# Designing a nanobody against a Bacillota nucleotidyltransferase domain

Target, a nucleotidyltransferase domain-containing protein from Bacillota: MPEASSDSRKNNSKARNTDLGEPISSLVHILSQVSEIERVILFGSRARGDHEERSDIDLAVDAPNMEIAKWDETCLLMAENSKTLLAIDLIWLQRAPNRLVQRIQSEGVIVFERENQSIH

Starting binder, a nanobody (VHH): EVQLVESGGGLVQPGGSLRLSCAASDYTFSELVFGWYRQAPGKGREFVAAIYRSGSGSYADSVKGRFTISRDNSKNTVYLQMNSLRAEDTAVYYCAAVRAGYVGRRYWGQGTQVTVSS

Backbone model:
Amino acid sequence: MPEASSDSRKNNSKARNTDLGEPISSLVHILSQVSEIERVILFGSRARGDHEERSDIDLAVDAPNMEIAKWDETCLLMAENSKTLLAIDLIWLQRAPNRLVQRIQSEGVIVFERENQSIH
Amino acid sequence: EVQLVESGGGLVQPGGSLRLSCAASDYTFSELVFGWYRQAPGKGREFVAAIYRSGSGSYADSVKGRFTISRDNSKNTVYLQMNSLRAEDTAVYYCAAVRAGYVGRRYWGQGTQVTVSS
């Protein structure tokens, strides 16, 4: 008999791939495979809706427990697995300048959020 | 804005060794993550090795134990030491760089030919 398990982590994960389209949804998928990443936030012109076809893809990464070496590996992983020719501005939120963090907070759209395991 | 120039390729017999160099022109060399890639005739470009800012590296399974990547920040140069070369290693080898945090702007060299043949 399967145990009744309280799955109180509700379907609050904010994977909004269908709203993003390519190439952004593929990039978000790559980042989601890195366990240290808690959230991915689209910002810049694509989050504001005033981008052009050739505009950079601006992604902020919320990874409070990530080490610098893992960040470098993540950057390489993105470069190796990206199928787009567009420039990707990949910002580690915990290391970003305060002005940039404020801009990301004001205009950013959460496009991935890892499910929280701590509520039990 | 980052220019990468590979050198050190050539013709070598199976079991031989070569050392590739990748000279970079950027004042912020120490902030780049580098990789070596290769492309054999009729095949796609494949990953060979990467070196991180810490100086540690990672390798494709096919080259582990035979190839060593290293960097010298004082000379703005990345190296690939290739030992125990096999015919399957024949390819054009490309140096690439990415700035940590701006990965869509990858910088590529023009490549250097490595031919492993008896």

The site on the target includes a helical stretch from Ile68 to Glu80, where acidic Asp72, Glu73 and Glu80 lie among hydrophobic residues such as Trp71, Cys75, Leu76, Met78 and Ala79. It continues through loop residues Thr84 and Leu86 to a strand carrying Ile88, Asp89 and Leu90.

All structures and binding outcomes here come from computation, and none is measured. Residues are numbered sequentially along each chain, not by an antibody scheme. Each variant mutates the incumbent, the best binder so far, and is compared with it.

## 1. Gly104Tyr

Q: Gly104, in the binder's CDR3 loop, only grazes target Leu86, Ala87 and Ile88. Does Gly104Tyr hurt or help binding?

A: It is predicted to hurt, and the starting design stays. The variant has no reliable placement on the target. A large ring may not fit here, or the loop may need glycine's flexibility.

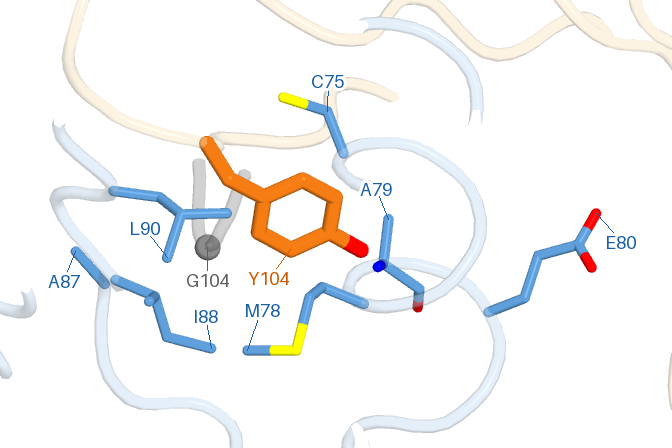
Gly104Tyr is laid onto the earlier pose near target Met78, Ala79 and Ile88, with the old side chain gray, the new one orange and target residues blue. In every panel, a dashed line is a polar contact in that particular model; a bond that most other predictions lack is treated as absent in the text.

## 2. Val33Asp + Tyr52Lys

Q: The binder's Val33 (CDR1) rests against target Asp72 and Leu76, and its Tyr52 (CDR2) against target Asp72 and Glu73. Briefly, what does Val33Asp + Tyr52Lys do to binding?

A: It impairs predicted binding and is dropped. No convincing complex emerges. Asp33 could be repelled by target Asp72, while lysine gives up tyrosine's broad packing face, but the two effects cannot be separated.

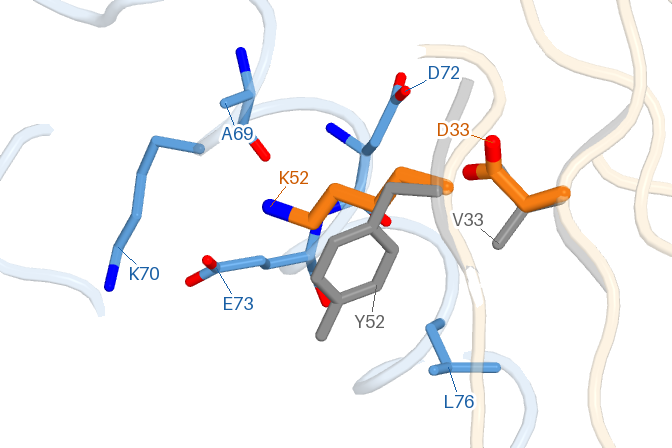
Val33Asp + Tyr52Lys is overlaid on the earlier pose beside target Asp72, Glu73 and Leu76.

## 3. Arg53Gln

Q: The binder's Arg53 (CDR2) lies against target Asp72, forming a salt bridge and a backbone hydrogen bond with it. After Arg53Gln, does the nanobody bind more or less avidly?

A: Less avidly, the prediction suggests, so Arg53 stays. The binding position becomes uncertain. Glutamine can hydrogen-bond but is neutral, so the missing salt bridge is a likely cost.

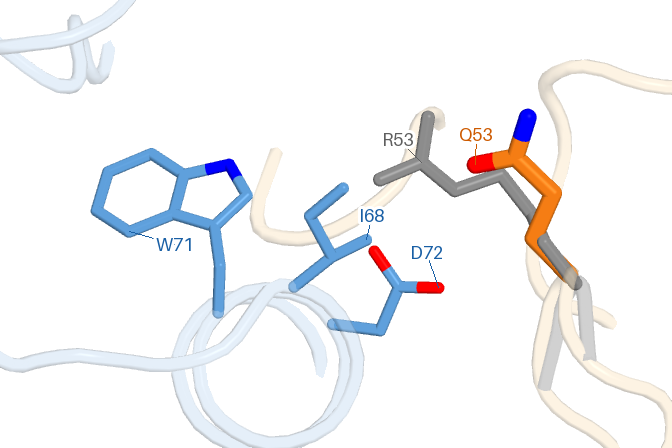
Arg53Gln is laid onto the earlier pose near target Ile68, Trp71 and Asp72.

## 4. Tyr52Glu + Gly104Arg

Q: The binder's Tyr52 covers target Asp72 and Glu73, while its Gly104 brushes target Leu86 to Ile88. Is Tyr52Glu + Gly104Arg harmful or helpful?

A: Harmful, as modelled, and neither mutation is kept. The variant finds no dependable docking position. Glutamate would bring negative charge to an acidic patch, and arginine would add bulk in place of glycine; either could be responsible.

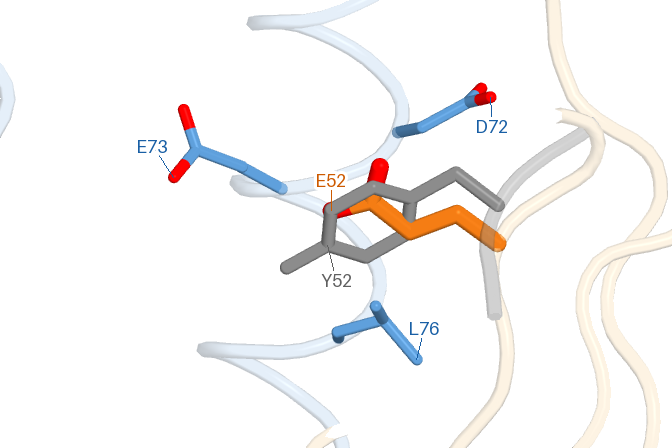
Tyr52Glu is shown with target Asp72, Glu73 and Leu76.

## 5. Tyr102Gln + Val103Trp

Q: In CDR3, Tyr102 hydrogen-bonds to target Asp56 and lies along target Ala87 to Asp89. The binder's Val103 nestles against target Cys75, Met78 and Ile88, pairing backbones with the last. What would you expect from Tyr102Gln + Val103Trp?

A: Expect weaker binding, so the incumbent stands. The predicted arrangement is too uncertain to read contacts from. Tryptophan may overfill valine's hydrophobic niche, though losing the ring at 102 could also matter.

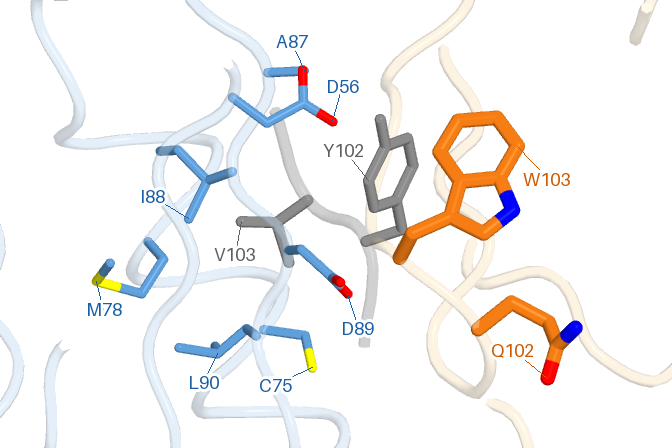
Tyr102Gln + Val103Trp is overlaid on the earlier pose near target Asp56, Cys75, Met78 and Ile88.

## 6. Arg53Lys

Q: The binder's Arg53 pairs its positive charge with target Asp72. Does Arg53Lys hurt or help binding?

A: It hurts in the prediction and is discarded. No trustworthy complex forms although the charge is preserved. Arginine's reach and flat guanidinium group, which can engage both oxygens of a carboxylate, probably matter too.

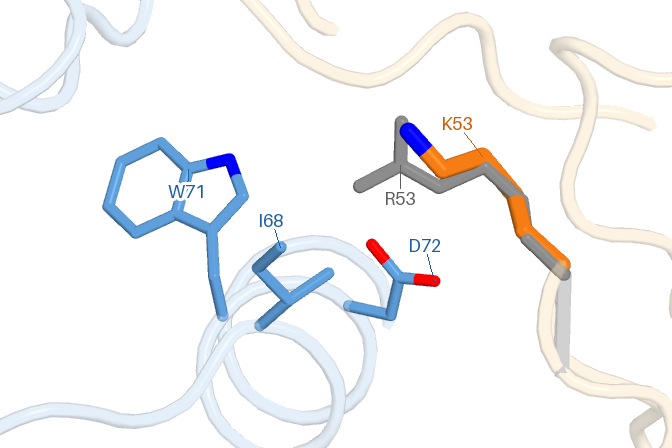
Arg53Lys is placed on the earlier pose beside target Ile68, Trp71 and Asp72.

## 7. Arg53Phe

Q: Besides its salt bridge, the binder's Arg53 presses against target Asp72. In brief, how does Arg53Phe affect binding?

A: It impairs computed binding, and the incumbent is unchanged. The nanobody has no clear position on the target. Phenylalanine offers a flat surface but no charge or side-chain hydrogen bonds, which presumably makes it a poor partner for aspartate.

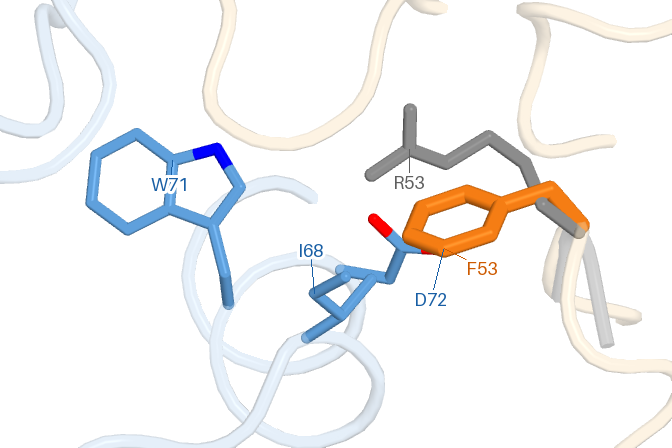
Arg53Phe is laid onto the earlier pose with target Ile68, Trp71 and Asp72.

## 8. Ser54Asp

Q: The binder's Ser54, in CDR2, makes no consistent contact with the target. After Ser54Asp, is binding more or less avid?

A: Far more avid, by prediction, and this variant becomes the incumbent. Asp54 only skims target Ile68 and Ala69. Elsewhere, the binder's Arg106 trades a hydrogen bond to the backbone of target Ala79 for a salt bridge with target Glu80. Asp54's own contacts do not explain so large a gain; it may steady CDR2 or shift how the nanobody sits.

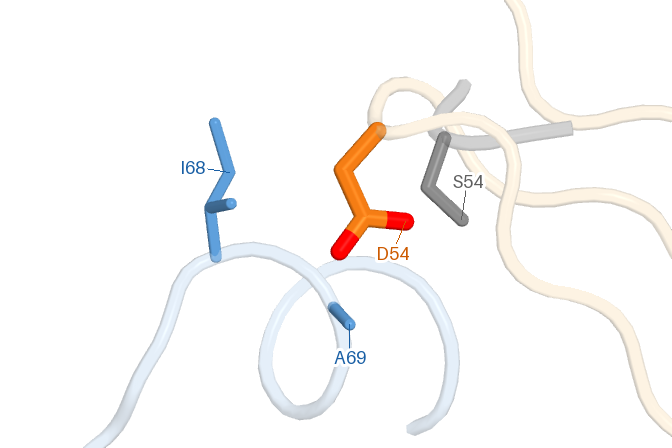
Ser54Asp is shown beside target Ile68 and Ala69.

## 9. Ala100Ser

Q: The binder's Ala100, in CDR3, lightly touches target Asp72 and Cys75. Is Ala100Ser harmful or helpful?

A: Very harmful in this prediction, so Ala100 stays. The variant lacks a credible bound arrangement, leaving no contacts to explain why one added hydroxyl costs so much.

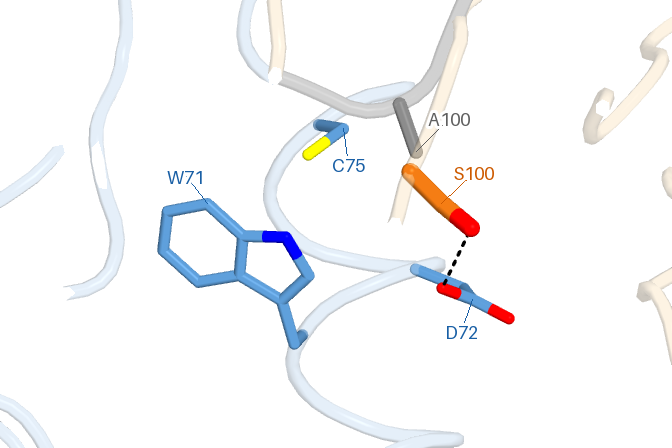
Ala100Ser is shown with target Trp71, Asp72 and Cys75.

## 10. Tyr102His

Q: In the present incumbent, Tyr102 leans on target Asp89. What would you expect from Tyr102His?

A: Expect stronger binding; this is the new incumbent. His102 hydrogen-bonds to target Asp89, and the binder's Val103 gains contact with target Ala79. The smaller ring seems to place a donor within reach of the carboxylate and may let the neighboring residue settle closer.

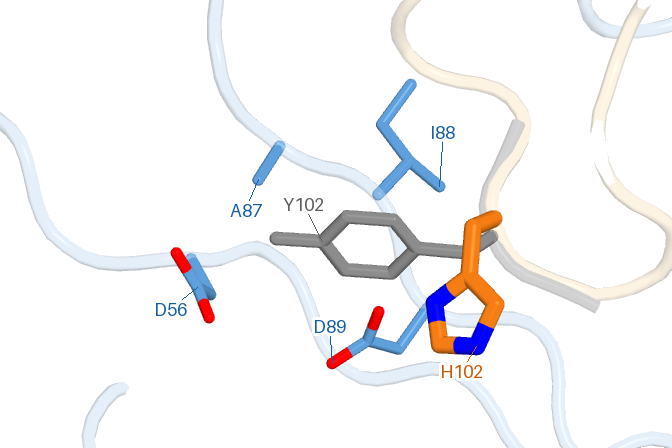
Tyr102His is shown near target Asp56, Ile88 and Asp89.

## 11. Ala100Ser

Q: The binder now carries His102, and its Ala100 still just touches target Asp72 and Cys75. Does Ala100Ser hurt or help here?

A: Neither, as predicted, and alanine is retained. Ser100 hydrogen-bonds to target Trp71 and Asp72, perhaps only repaying the cost of taking its hydroxyl out of water. The contrast with variant 9 suggests that the effect depends on the surrounding loop, or that the prediction is sensitive here.

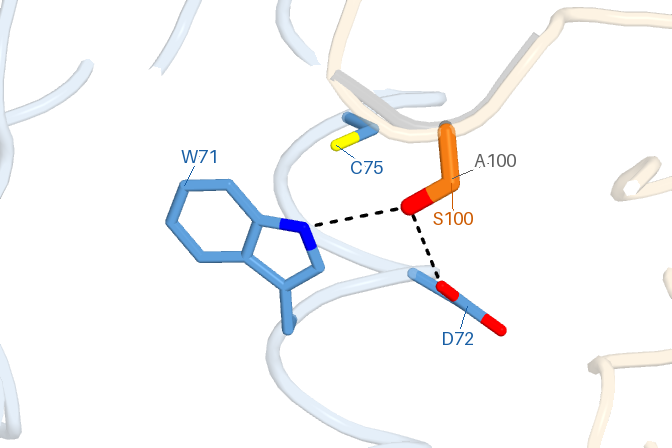
Ala100Ser is drawn beside target Trp71, Asp72 and Cys75.

## 12. Arg53Asn

Q: The binder's Arg53 now rests on target Ile68 while keeping its packing, backbone hydrogen bond and salt bridge with target Asp72. Briefly, what does Arg53Asn do to binding?

A: It severely impairs predicted binding and is rejected. The complex cannot be placed with any certainty. Short, neutral asparagine probably supplies neither the reach nor the charge that arginine brings.

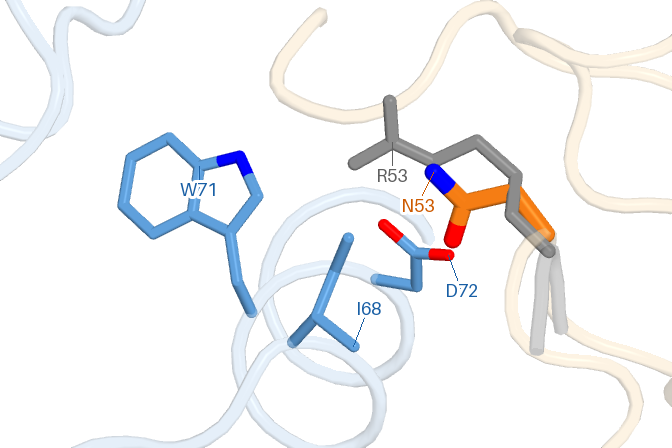
Arg53Asn is overlaid on the earlier pose near target Ile68, Trp71 and Asp72.

## 13. Gly101Tyr

Q: The binder's Gly101, in CDR3, forms a backbone-to-backbone hydrogen bond with target Leu90. After Gly101Tyr, does the nanobody bind more or less avidly?

A: Much less avidly, according to the model, so Gly101 stays. Tyr101 keeps the bond and adds packing against target Trp71, so its contacts do not account for the loss. A side chain here may strain the loop or crowd its approach to the strand.

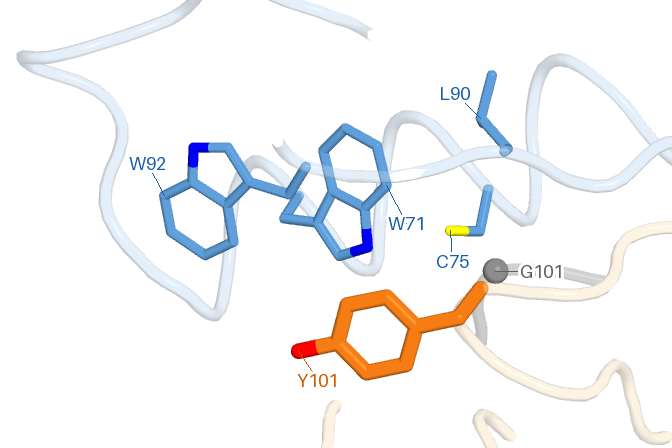
Gly101Tyr is shown among target Trp71, Cys75, Leu90 and Trp92.

## 14. Val33Ile + Val103Pro

Q: The binder's Val33 sits against target Asp72. Its Val103 contacts target Cys75, Met78, Ala79, Ile88 and Leu90, with a backbone hydrogen bond to Ile88. Is Val33Ile + Val103Pro harmful or helpful?

A: Helpful, in the prediction, and both mutations pass into the new incumbent. Ile33 stays against target Asp72. Pro103 keeps the same hydrophobic partners but, having no backbone NH, loses the hydrogen bond. The binder's Val98 also loses its packing on target Leu76. Proline may stiffen CDR3 in a suitable shape, or isoleucine may fill space better; neither can be credited alone.

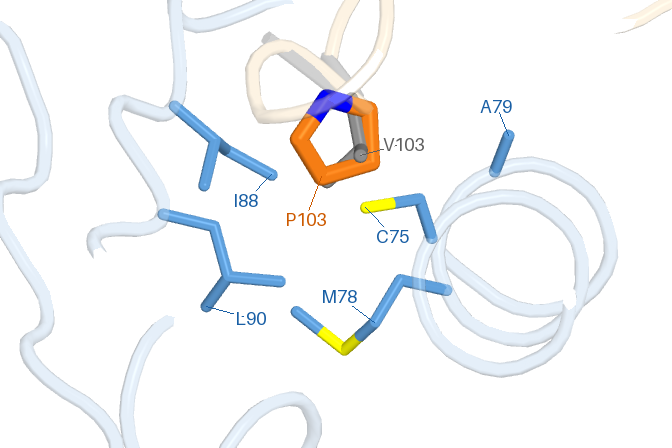
Val103Pro is shown against target Cys75, Met78, Ala79, Ile88 and Leu90.

## 15. Gly101Ala

Q: The binder's Gly101 still pairs backbones with target Leu90. What would you expect from Gly101Ala?

A: Expect much weaker binding, so glycine remains. The bond survives, but the binder's Pro103 loses contact with target Ala79. Since a methyl group and a tyrosine ring both fare badly, this position probably needs the close approach or backbone angles that glycine allows.

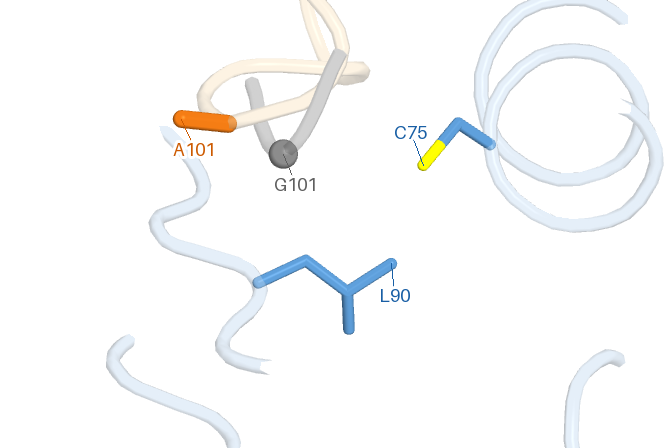
Gly101Ala is shown with target Cys75 and Leu90.

## 16. Ser56Thr

Q: The binder's Ser56, in CDR2, makes glancing contact with target Ala69. Does Ser56Thr hurt or help binding?

A: Neither; predicted binding is about the same, and serine stays. Thr56 touches target Ala69 just as lightly. At the rim of the interface, an extra methyl group apparently has little to meet.

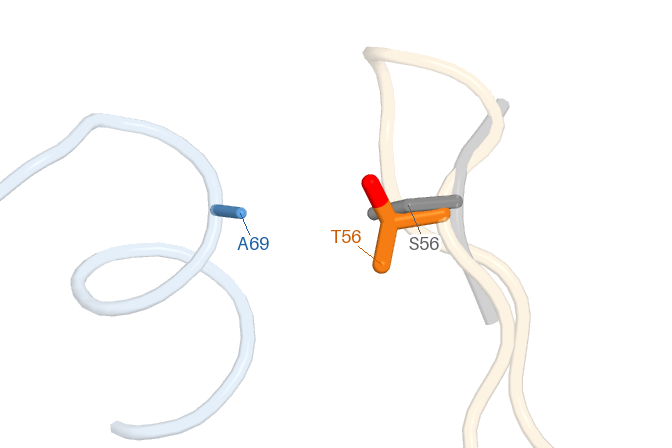
Ser56Thr is shown next to target Ala69.

## 17. Ile33Tyr

Q: The binder's Ile33 lies against target Asp72. In short, how does Ile33Tyr affect binding?

A: It greatly impairs modelled binding and is dropped. No reliable docking position remains. The ring is probably too large for a space against the target helix that accommodates valine or isoleucine.

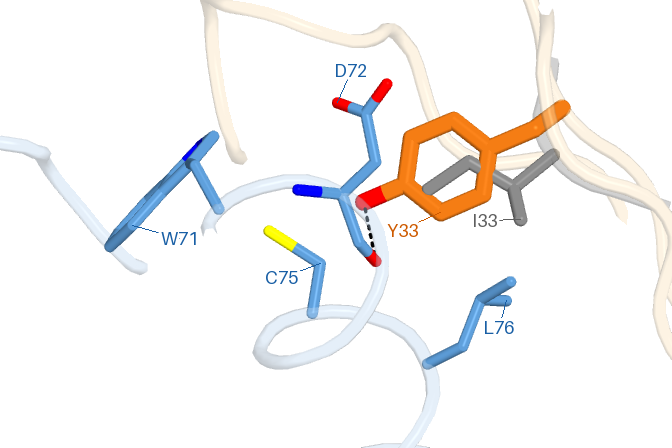
Ile33Tyr is shown near target Trp71, Asp72, Cys75 and Leu76.

## 18. Pro103Thr + Gly104Ala

Q: The binder's Pro103 fills the patch formed by target Cys75, Met78, Ala79, Ile88 and Leu90, and its Gly104 grazes target Thr84, Leu86 and Ile88. After Pro103Thr + Gly104Ala, is binding more or less avid?

A: Far less avid, as computed, and the incumbent holds. Thr103 moves to target Ile91, while Ala104 touches target Cys75 and pairs backbones with target Leu90. The loop appears to slip along the strand, leaving the hydrophobic patch less well filled. Either mutation could drive the shift.

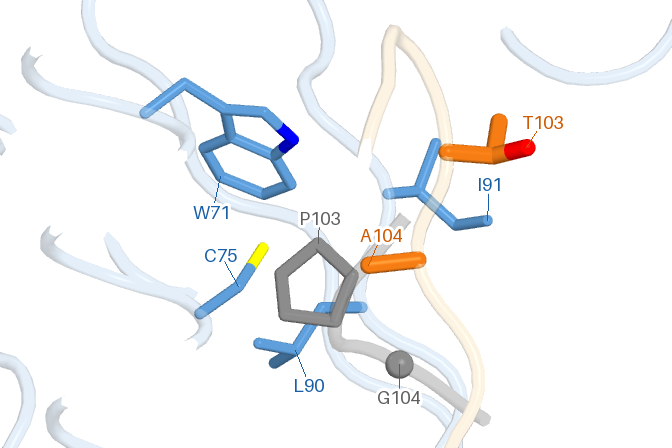
Pro103Thr + Gly104Ala is shown with the old binder laid onto the new pose, near target Trp71, Cys75, Leu90 and Ile91.

## 19. Arg53Tyr + Asp54Pro

Q: The binder's Arg53 holds target Asp72 through packing, a salt bridge and a backbone hydrogen bond, while its Asp54 brushes target Ala69. Is Arg53Tyr + Asp54Pro harmful or helpful?

A: Very harmful, by prediction, and neither is kept. The bound arrangement becomes uncertain. Losing arginine fits the earlier results at 53, but proline also removes the beneficial aspartate and may distort CDR2.

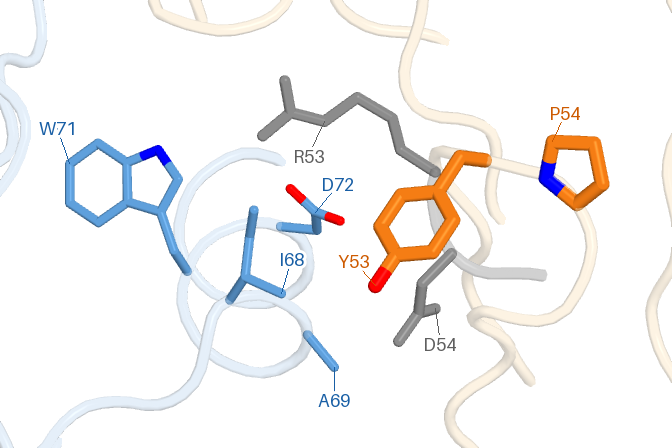
Arg53Tyr + Asp54Pro is shown with target Ile68, Ala69, Trp71 and Asp72.

## The best design

Variant 14 is the best overall, carrying Val33Ile + Ser54Asp + Tyr102His + Val103Pro. It is predicted to bind far better than the starting nanobody, and its modelled interface is well defined.

Final sequence: EVQLVESGGGLVQPGGSLRLSCAASDYTFSELIFGWYRQAPGKGREFVAAIYRDGSGSYADSVKGRFTISRDNSKNTVYLQMNSLRAEDTAVYYCAAVRAGHPGRRYWGQGTQVTVSS

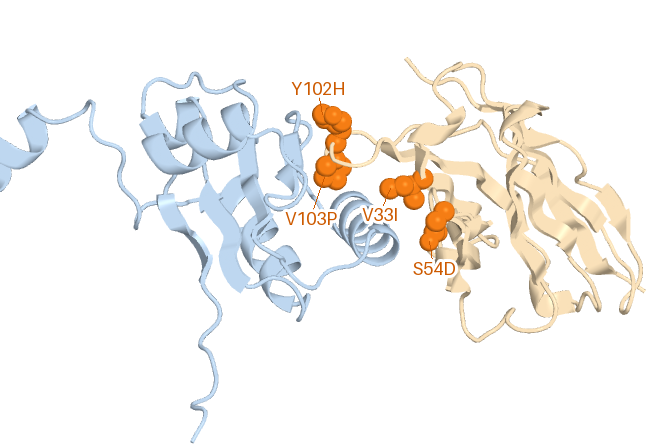
The final complex shows the target in pale blue, the binder in pale orange and the side chains that differ from the start as orange spheres.

## What this target wants from a binder

Along the target helix, the predictions favor gripping Asp72 with the binder's Arg53, flanked by Tyr52 and a modest aliphatic residue at 33. Every replacement tried for Arg53 fares worse, even lysine. Aspartate is strongly favored over serine at binder position 54 despite little direct contact. Farther along, the binder's Tyr37 hydrogen-bonds to target Glu80, Val98 meets target Ala79, and Arg106 lies against both, though these three positions go untested.

At the target strand, the predictions favor binder Gly101 pairing backbones with target Leu90, and binder His102 hydrogen-bonding to target Asp89. Binder position 103 suits a compact hydrophobic residue among target Cys75, Met78, Ala79, Ile88 and Leu90; the best design uses proline, introduced together with Ile33.

The predictions argue against side chains at binder position 101, tyrosine at 33 and replacing Gly104. Acidic residues at 33 or 52, facing the target's acidic patch, also look unfavorable, though the evidence comes only from paired mutations. Serine at 100 and threonine at 56 bring no predicted gain: an added contact or an extra atom does not by itself make a better design.